The target was an IS30 family transposase from Bacillota.

Target sequence: MDERPDIVKLHLEIGHWEIDTIVGKRKGKEAVVLTLVEKVTHKFIAIKIRRKDVASVKAALRSLKIYYGSQFATVFKTITADNGTEFAELSQLERYGIVVYFAHPYSSYERAQNERHNRIFRKYVPKGKSIENYSAEQILWFAEDMNSLPRKSLGYDTPDDLFEAYLDTVYAS

Starting minibinder sequence: PIPPPEEWTEAERRKYSRQAGRSALAVVVDFANGLSAEEALRRLEALGVEFGDPPNPAIPAVARSD

The two are predicted to dock like this:
Amino acid sequence: MDERPDIVKLHLEIGHWEIDTIVGKRKGKEAVVLTLVEKVTHKFIAIKIRRKDVASVKAALRSLKIYYGSQFATVFKTITADNGTEFAELSQLERYGIVVYFAHPYSSYERAQNERHNRIFRKYVPKGKSIENYSAEQILWFAEDMNSLPRKSLGYDTPDDLFEAYLDTVYAS
Amino acid sequence: PIPPPEEWTEAERRKYSRQAGRSALAVVVDFANGLSAEEALRRLEALGVEFGDPPNPAIPAVARSD
Repeated sequence: MDERPDIVKLHLEIGHWEIDTIVGKRKGKEAVVLTLVEKVTHKFIAIKIRRKDVASVKAALRSLKIYYGSQFATVFKTITADNGTEFAELSQLERYGIVVYFAHPYSSYERAQNERHNRIFRKYVPKGKSIENYSAEQILWFAEDMNSLPRKSLGYDTPDDLFEAYLDTVYAS
Repeated sequence: PIPPPEEWTEAERRKYSRQAGRSALAVVVDFANGLSAEEALRRLEALGVEFGDPPNPAIPAVARSD
């Protein structure tokens, strides 16, 4: 293997995501950040949502459905969540052909990319800071900044380079 | 005025696509949280975002038709 393997040519399928929430100063009583990380490209998405609840998560997922359009289920083939109550209706995505998995209890290893990327995101939004202090666009920008950084684990490509190359193939037709 | 996309360098294409994508997703998040379809469309049109443009498809189908 050389330093620029095509992740797709290594039979690593793109489209498999881990979803989580990042809380601010007051758990459940203020805005939180919904995060998704793609397991192959490490593409990170962060969306400011109104509360840590089912309705807010559904609204964010609706926004992603609108944003990606007809290819939504090709971009999001699977989504893995913990058993948090805010994800209680996540399986409704299966009507679009998306497969939803819930991590086994006490199996934090199953969501290792969430933990790594949430730790990086905290450099922009430190623990103890209220998410209410950041605009929706600022939260999106922090993830964009993360996706622009070369990653040693990606052969020094960026998450955006790899993910955008995949999107180019998906929307080419 | 911004030149047509066929004249963009690869770096410019990535830059403009990311800027448009971030701004468009912010509008779509607001729409999902109650912003009217009419206002969401107006904001997307102001950004120069077209429905189905790769890699950041943009305009809600509901907002395009009556």

All structures and effects on binding described here came from computation, not measurement.

## Mutant 1: L25S

L25S likely disfavored complex formation by a wide margin relative to the starting design, the initial baseline. Leu25, in the binder's first helix, had rested against target Tyr67 and Leu140. The mutant could not be placed reliably, but small, polar serine was presumably a poor partner for these hydrophobic side chains.

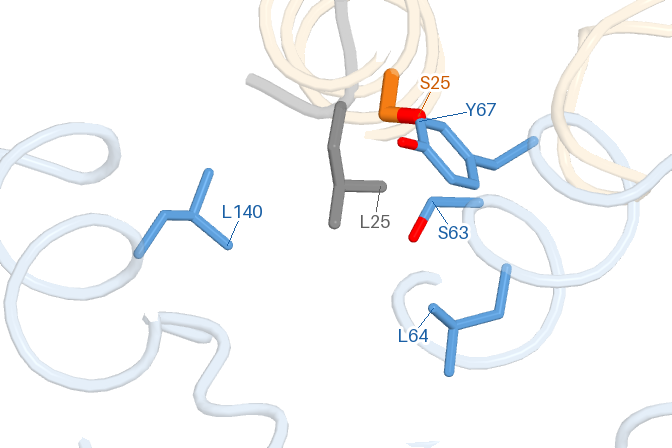
L25S overlaid on the earlier pose, with the old side chain gray, the new one orange, and target Ser63, Leu64, Tyr67 and Leu140 blue. Throughout, dashed lines are the polar contacts of just the one model drawn; the text follows the consensus of the predictions, so the two can differ.

## Mutant 2: R18P, R22K

With R18P and R22K, recognition of the target was predicted to deteriorate. Both binder arginines had formed salt bridges, Arg18 with target Asp160, Asp161 and Glu164, and Arg22 with target Glu137 and Glu144. No dependable pose emerged. Lysine kept its position's charge, whereas proline removed a charge and may have distorted the helix, although neither change was tested alone.

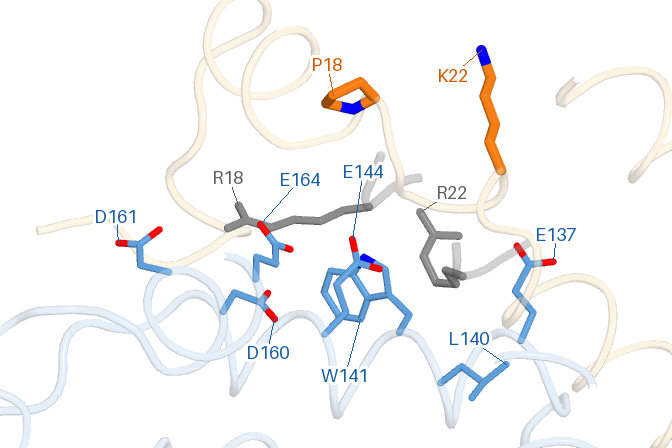
R18P and R22K overlaid on the earlier pose, with target Glu137, Glu144, Asp160, Asp161 and Glu164.

## Mutant 3: R13Y, R22G, A32L

For R13Y, R22G and A32L, the predicted call was greatly reduced binding. Binder Arg13 had lacked a steady partner, but Arg22 had lain across target Leu140, Trp141 and Glu144, and binder Ala32 against target Ser63. The mutant's placement was uncertain. Glycine may have left its patch uncovered and loosened the helix, while leucine may have crowded a tight spot.

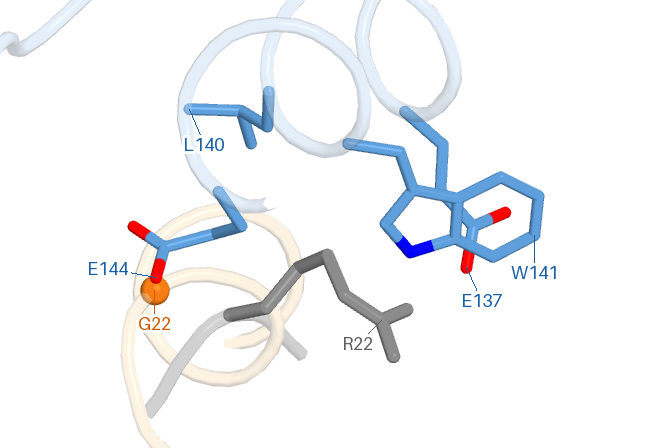
R22G with target Glu137, Leu140, Trp141 and Glu144.

## Mutant 4: A26G, V28E

The modelled interaction of the A26G, V28E mutant lost much strength against the baseline. Binder Ala26 had grazed target Glu137 and Leu140, while binder Val28 had nestled against target Ser63 and Ile66. With no trustworthy new pose, a charge beside that isoleucine and a more flexible helix both remained plausible causes.

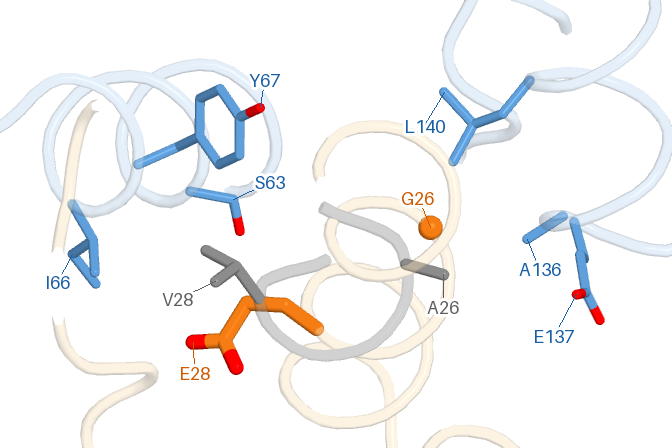
V28E and A26G with target Ser63, Ile66, Glu137 and Leu140.

## Mutant 5: Q19V, N33M, N56Y

Once Q19V, N33M and N56Y were made, the predicted interaction was undermined. Binder Gln19 and Asn33 had only brushed target Glu144 and Ala59, respectively, and Asn56 in the binder's third helix had no consistent contact. Three polar amides became more hydrophobic groups, but the new pose was unresolved and the sparse old contacts did not explain the loss.

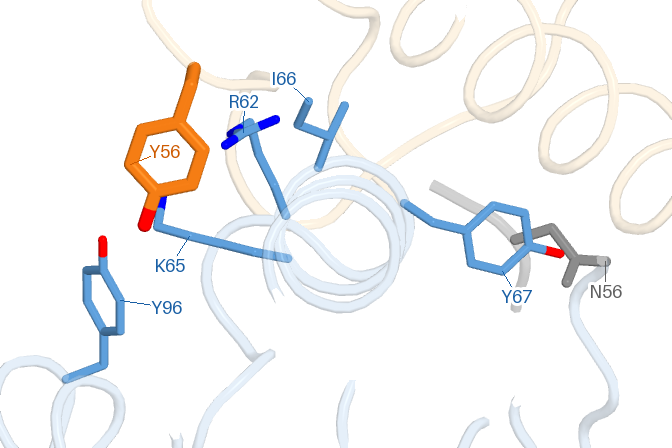
N56Y overlaid on the earlier pose, with target Arg62, Lys65, Ile66, Tyr67 and Tyr96.

## Mutant 6: L25K, P60I

L25K with P60I likely made complex formation far less favorable. Binder Pro60 had not engaged the target steadily, whereas Leu25 had sat against target Tyr67 and Leu140. No convincing pose was found. Like serine before it, lysine suggested that this site tolerated polar groups poorly, though P60I could have contributed.

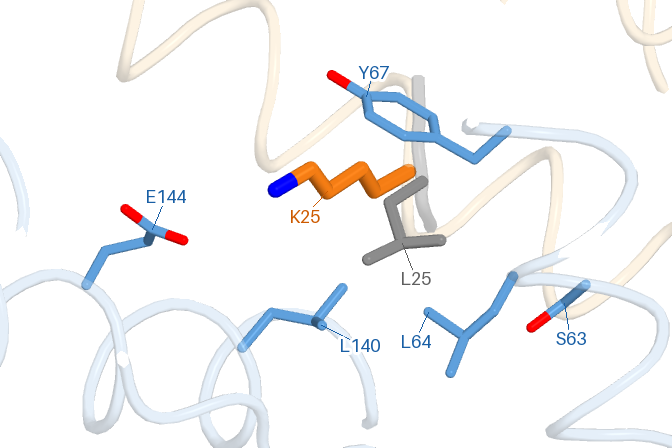
L25K with target Ser63, Leu64, Tyr67, Leu140 and Glu144.

## Mutant 7: R14K

With R14K, recognition was predicted to improve. In the binder's first helix, Arg14 had skimmed target Glu164, and Lys14 instead lightly met target Asp161. Both offered a positive charge to this acidic patch, so the small shift did not clearly explain the gain. R14K entered the baseline.

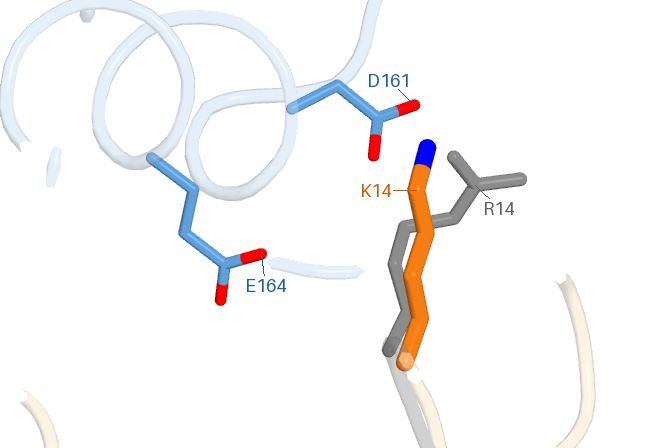
R14K with target Asp161 and Glu164.

## Mutant 8: Q19F, G21Y

The prediction for Q19F with G21Y was sharply reduced binding. Binder Gln19 had made glancing contact with target Glu144, and the backbone of binder Gly21 had hydrogen-bonded to target Tyr67. The mutant had no reliable placement. One or both new rings may have fitted poorly, but their effects could not be separated.

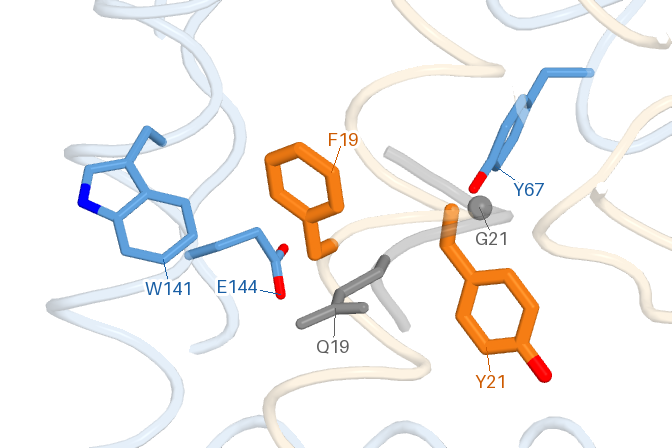
G21Y and Q19F with target Tyr67, Trp141 and Glu144.

## Mutant 9: F51Y

The computed interaction of the F51Y mutant gained strength over the baseline. The change added a hydroxyl to a ring in a binder loop. Neither ring made a lasting target contact, leaving the gain unexplained. F51Y was carried forward alongside R14K.

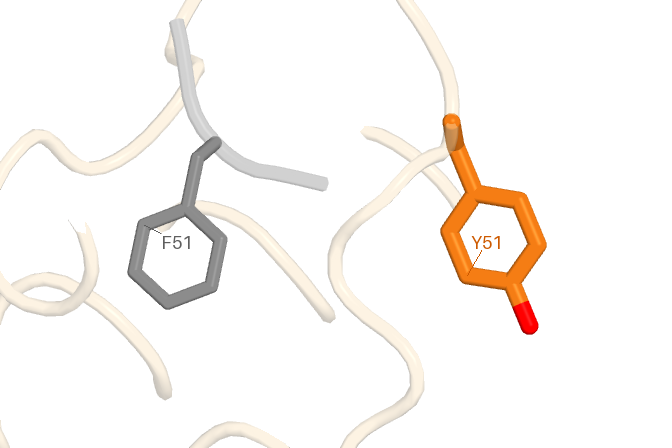
F51Y, with the old binder overlaid on the new pose and no target residue near enough to draw.

## Mutant 10: V29S, A32Q, A58I

Once V29S, A32Q and A58I were made, the modelled interaction was severely undermined. Binder Val29 had leaned on target Ile47 and Ser63, binder Ala32 had shared that serine, and binder Ala58 had no regular partner. The new pose was uncertain. Lost hydrophobic contact at position 29, or added bulk at either alanine, could have been responsible.

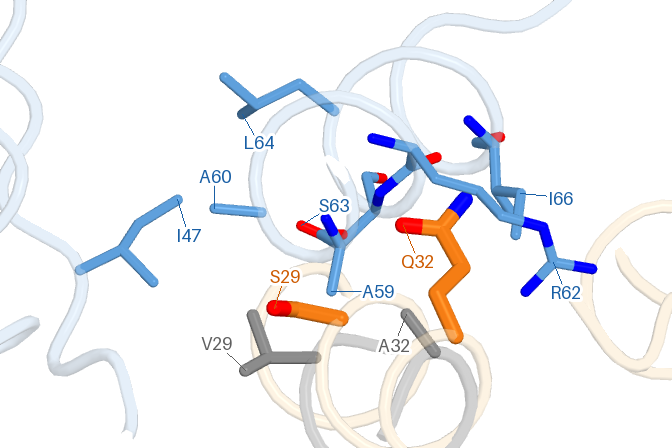
A32Q and V29S overlaid on the earlier pose, with target Ile47, Ala59, Arg62 and Ser63.

## Mutant 11: P1M, A58V

P1M with A58V likely disfavored complex formation strongly. The binder's first residue had no steady contact before or after. In its third helix, Val58 newly brushed target Ile66, while elsewhere binder Ser23 lost a hydrogen bond to target Glu137. Valine, like isoleucine, branches near the backbone and may have suited this helix poorly, though P1M was not ruled out.

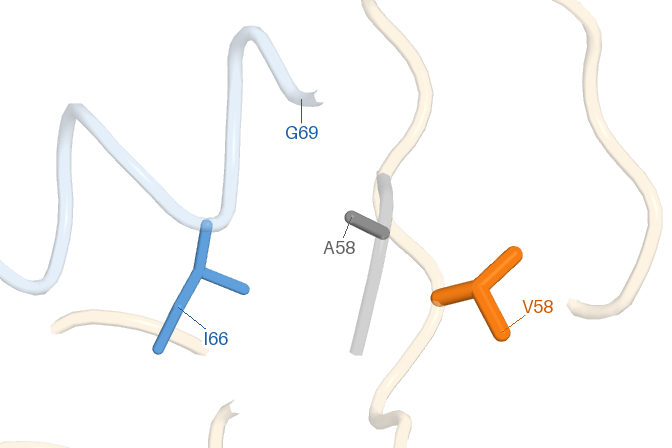
A58V with target Ile66 and Gly69.

## Mutant 12: A26G

With A26G alone, recognition was expected to deteriorate greatly. Binder Gly26 grazed target Leu140 just as alanine had. Binder Val28 gained contact with target Tyr67, but the hydrogen bond from binder Ser23 to target Glu137 disappeared. Glycine's flexibility may have altered how the first helix sat in this baseline.

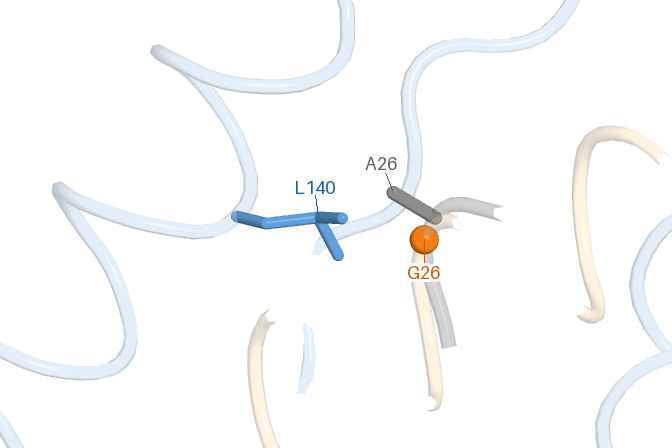
A26G with target Leu140.

## Mutant 13: A58G

For A58G, the predicted call was essentially unaltered binding. Unlike alanine, binder Gly58 lightly touched target Tyr67, and packing against that tyrosine passed from binder Pro55 to Pro57. The alanine's methyl group thus seemed dispensable, but the change was not adopted.

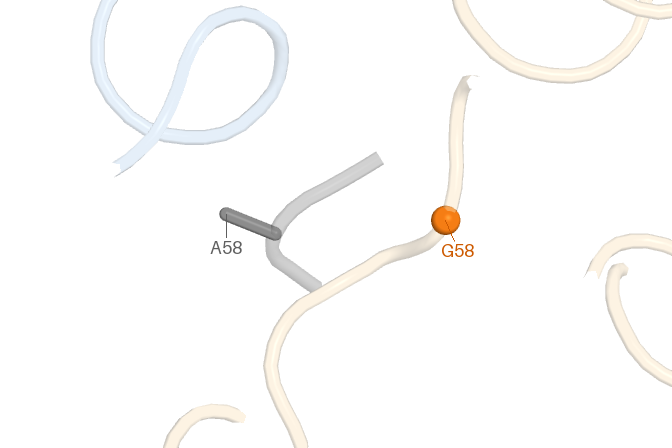
A58G, with the old binder overlaid on the new pose and no target residue close enough to show.

## Mutant 14: R22V, P54A

The modelled interaction of the R22V, P54A mutant kept roughly the baseline's strength. Binder Val22 lost arginine's salt bridges but still covered target Leu140, Trp141 and Glu144. Ala54 in the binder's loop gave up proline's contact with target Tyr171, while binder Gln19 gained one with target Trp141. Packing may therefore have mattered more than charge at position 22. Neither change was kept.

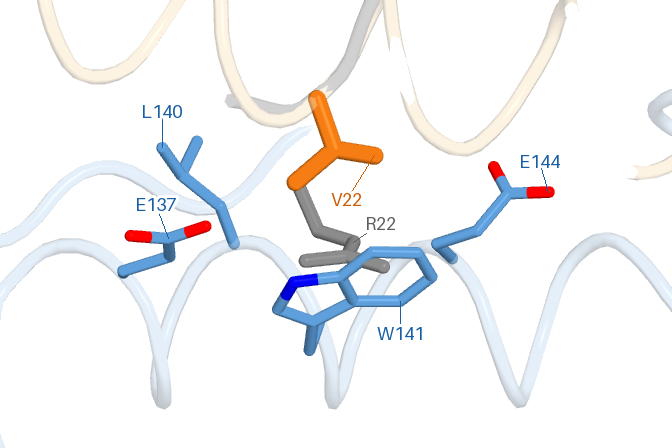
R22V with target Glu137, Leu140, Trp141 and Glu144.

## Mutant 15: A26G, D53K, A63I

Once A26G, D53K and A63I were made, the predicted interaction was strengthened. Binder Gly26 still skimmed target Leu140, binder Lys53 lost aspartate's faint contact with target Tyr171, and binder Ile63 now just reached target Ile66. Binder Ser23 and Pro55 let go of target Glu137 and Tyr67, respectively.

These contacts did not readily explain the gain. Since A26G alone had fared so poorly, reversing a loop charge near an acidic surface, enlarging a hydrophobic group in the third helix, or both may have compensated. All three changes joined the baseline.

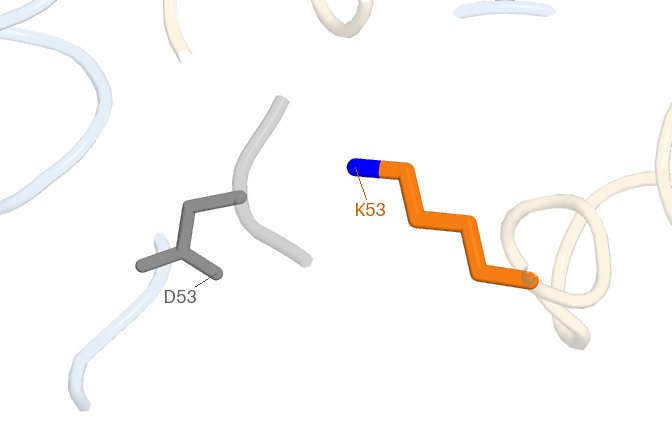
D53K, with the old binder overlaid on the new pose and no target residue within drawing range.

## Mutant 16: F31Y

F31Y likely left complex formation about as favorable as before. Either ring at this position in the binder's first helix lay against target Ile66, suggesting that the hydroxyl added little. The baseline retained Phe31.

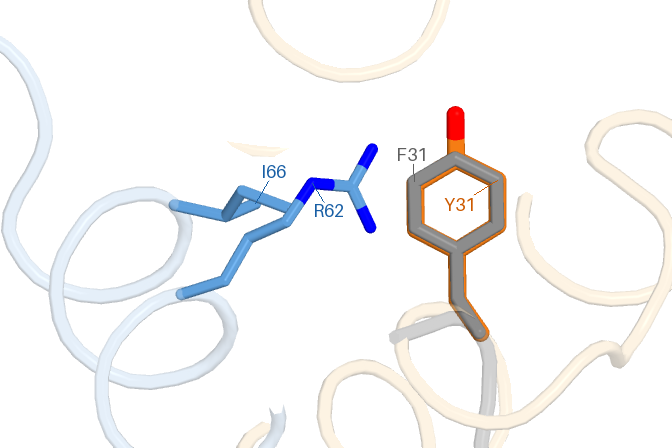
F31Y with target Arg62 and Ile66.

## Mutant 17: A20L, G21F

With A20L and G21F, recognition was predicted to improve. Binder Leu20 gained a light touch on target Tyr67, while binder Phe21 exchanged glycine's backbone hydrogen bond for packing against target Lys43, Ile45 and Tyr67. Binder Leu25 also reached target Leu64, and binder Pro55 settled against target Tyr67 and Tyr68.

The ring plausibly filled unused hydrophobic space, though A20L may have shared the credit. Bulk at position 21 was thus unlikely to explain mutant 8 by itself, leaving tyrosine's hydroxyl, Q19F or the different baseline as possible causes. Both changes were kept.

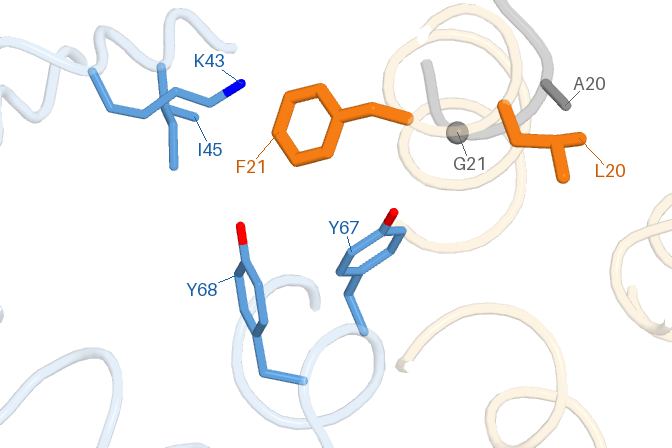
G21F and A20L with target Lys43, Ile45, Tyr67 and Tyr68.

## The resulting design

Mutant 17 was the best overall, with far better predicted binding than the start. It carried R14K, A20L, G21F, A26G, F51Y, D53K and A63I.

Final sequence: PIPPPEEWTEAERKKYSRQLFRSALGVVVDFANGLSAEEALRRLEALGVEYGKPPNPAIPAVIRSD

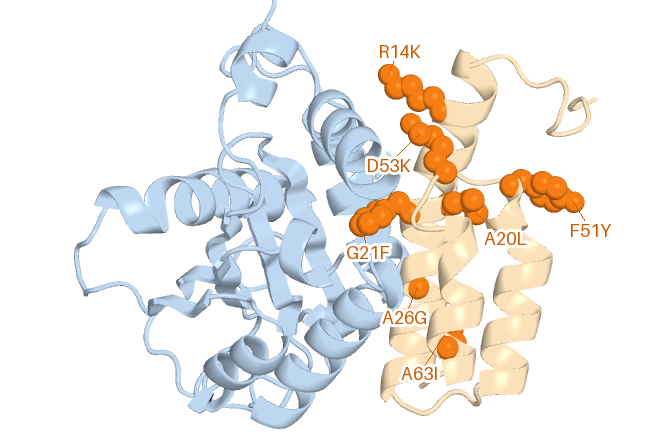
The final complex, with the target pale blue, the binder pale orange and side chains that differ from the start as orange spheres.

## What the predictions favored

The predictions favored a first helix with a hydrophobic face. Binder Phe21 and Leu25 shared target Tyr67, binder Val28 and Phe31 covered target Ile66, and binder Val29 and the small Ala32 met target Ser63. Positive side chains suited the adjoining acidic patch, where binder Lys14 and Arg18 between them paired with target Asp160, Asp161 and Glu164. Binder position 22 appeared to need a side chain covering target Leu140 and Trp141, as both arginine and valine did.

Beyond that helix, the final model placed binder Pro54 and Pro55 against target tyrosines, and binder Ile59, Val62 and Ile63 over target Ile66 and Tyr67. Binder Asn56 hydrogen-bonded to that same tyrosine, while binder Lys53 and Asp66 formed salt bridges with target Asp168 and Arg62, respectively. None of these positions was tested singly. Binder Tyr51 was preferred to phenylalanine without an evident contact.

The predictions argued most directly against a polar residue at binder position 25, and against Gly26 without its accompanying changes. More tentatively, because the evidence came from combined changes, they disfavored proline at 18, glycine at 22, polar or charged replacements for the valines at 28 and 29, larger residues at 32, and valine or isoleucine at 58.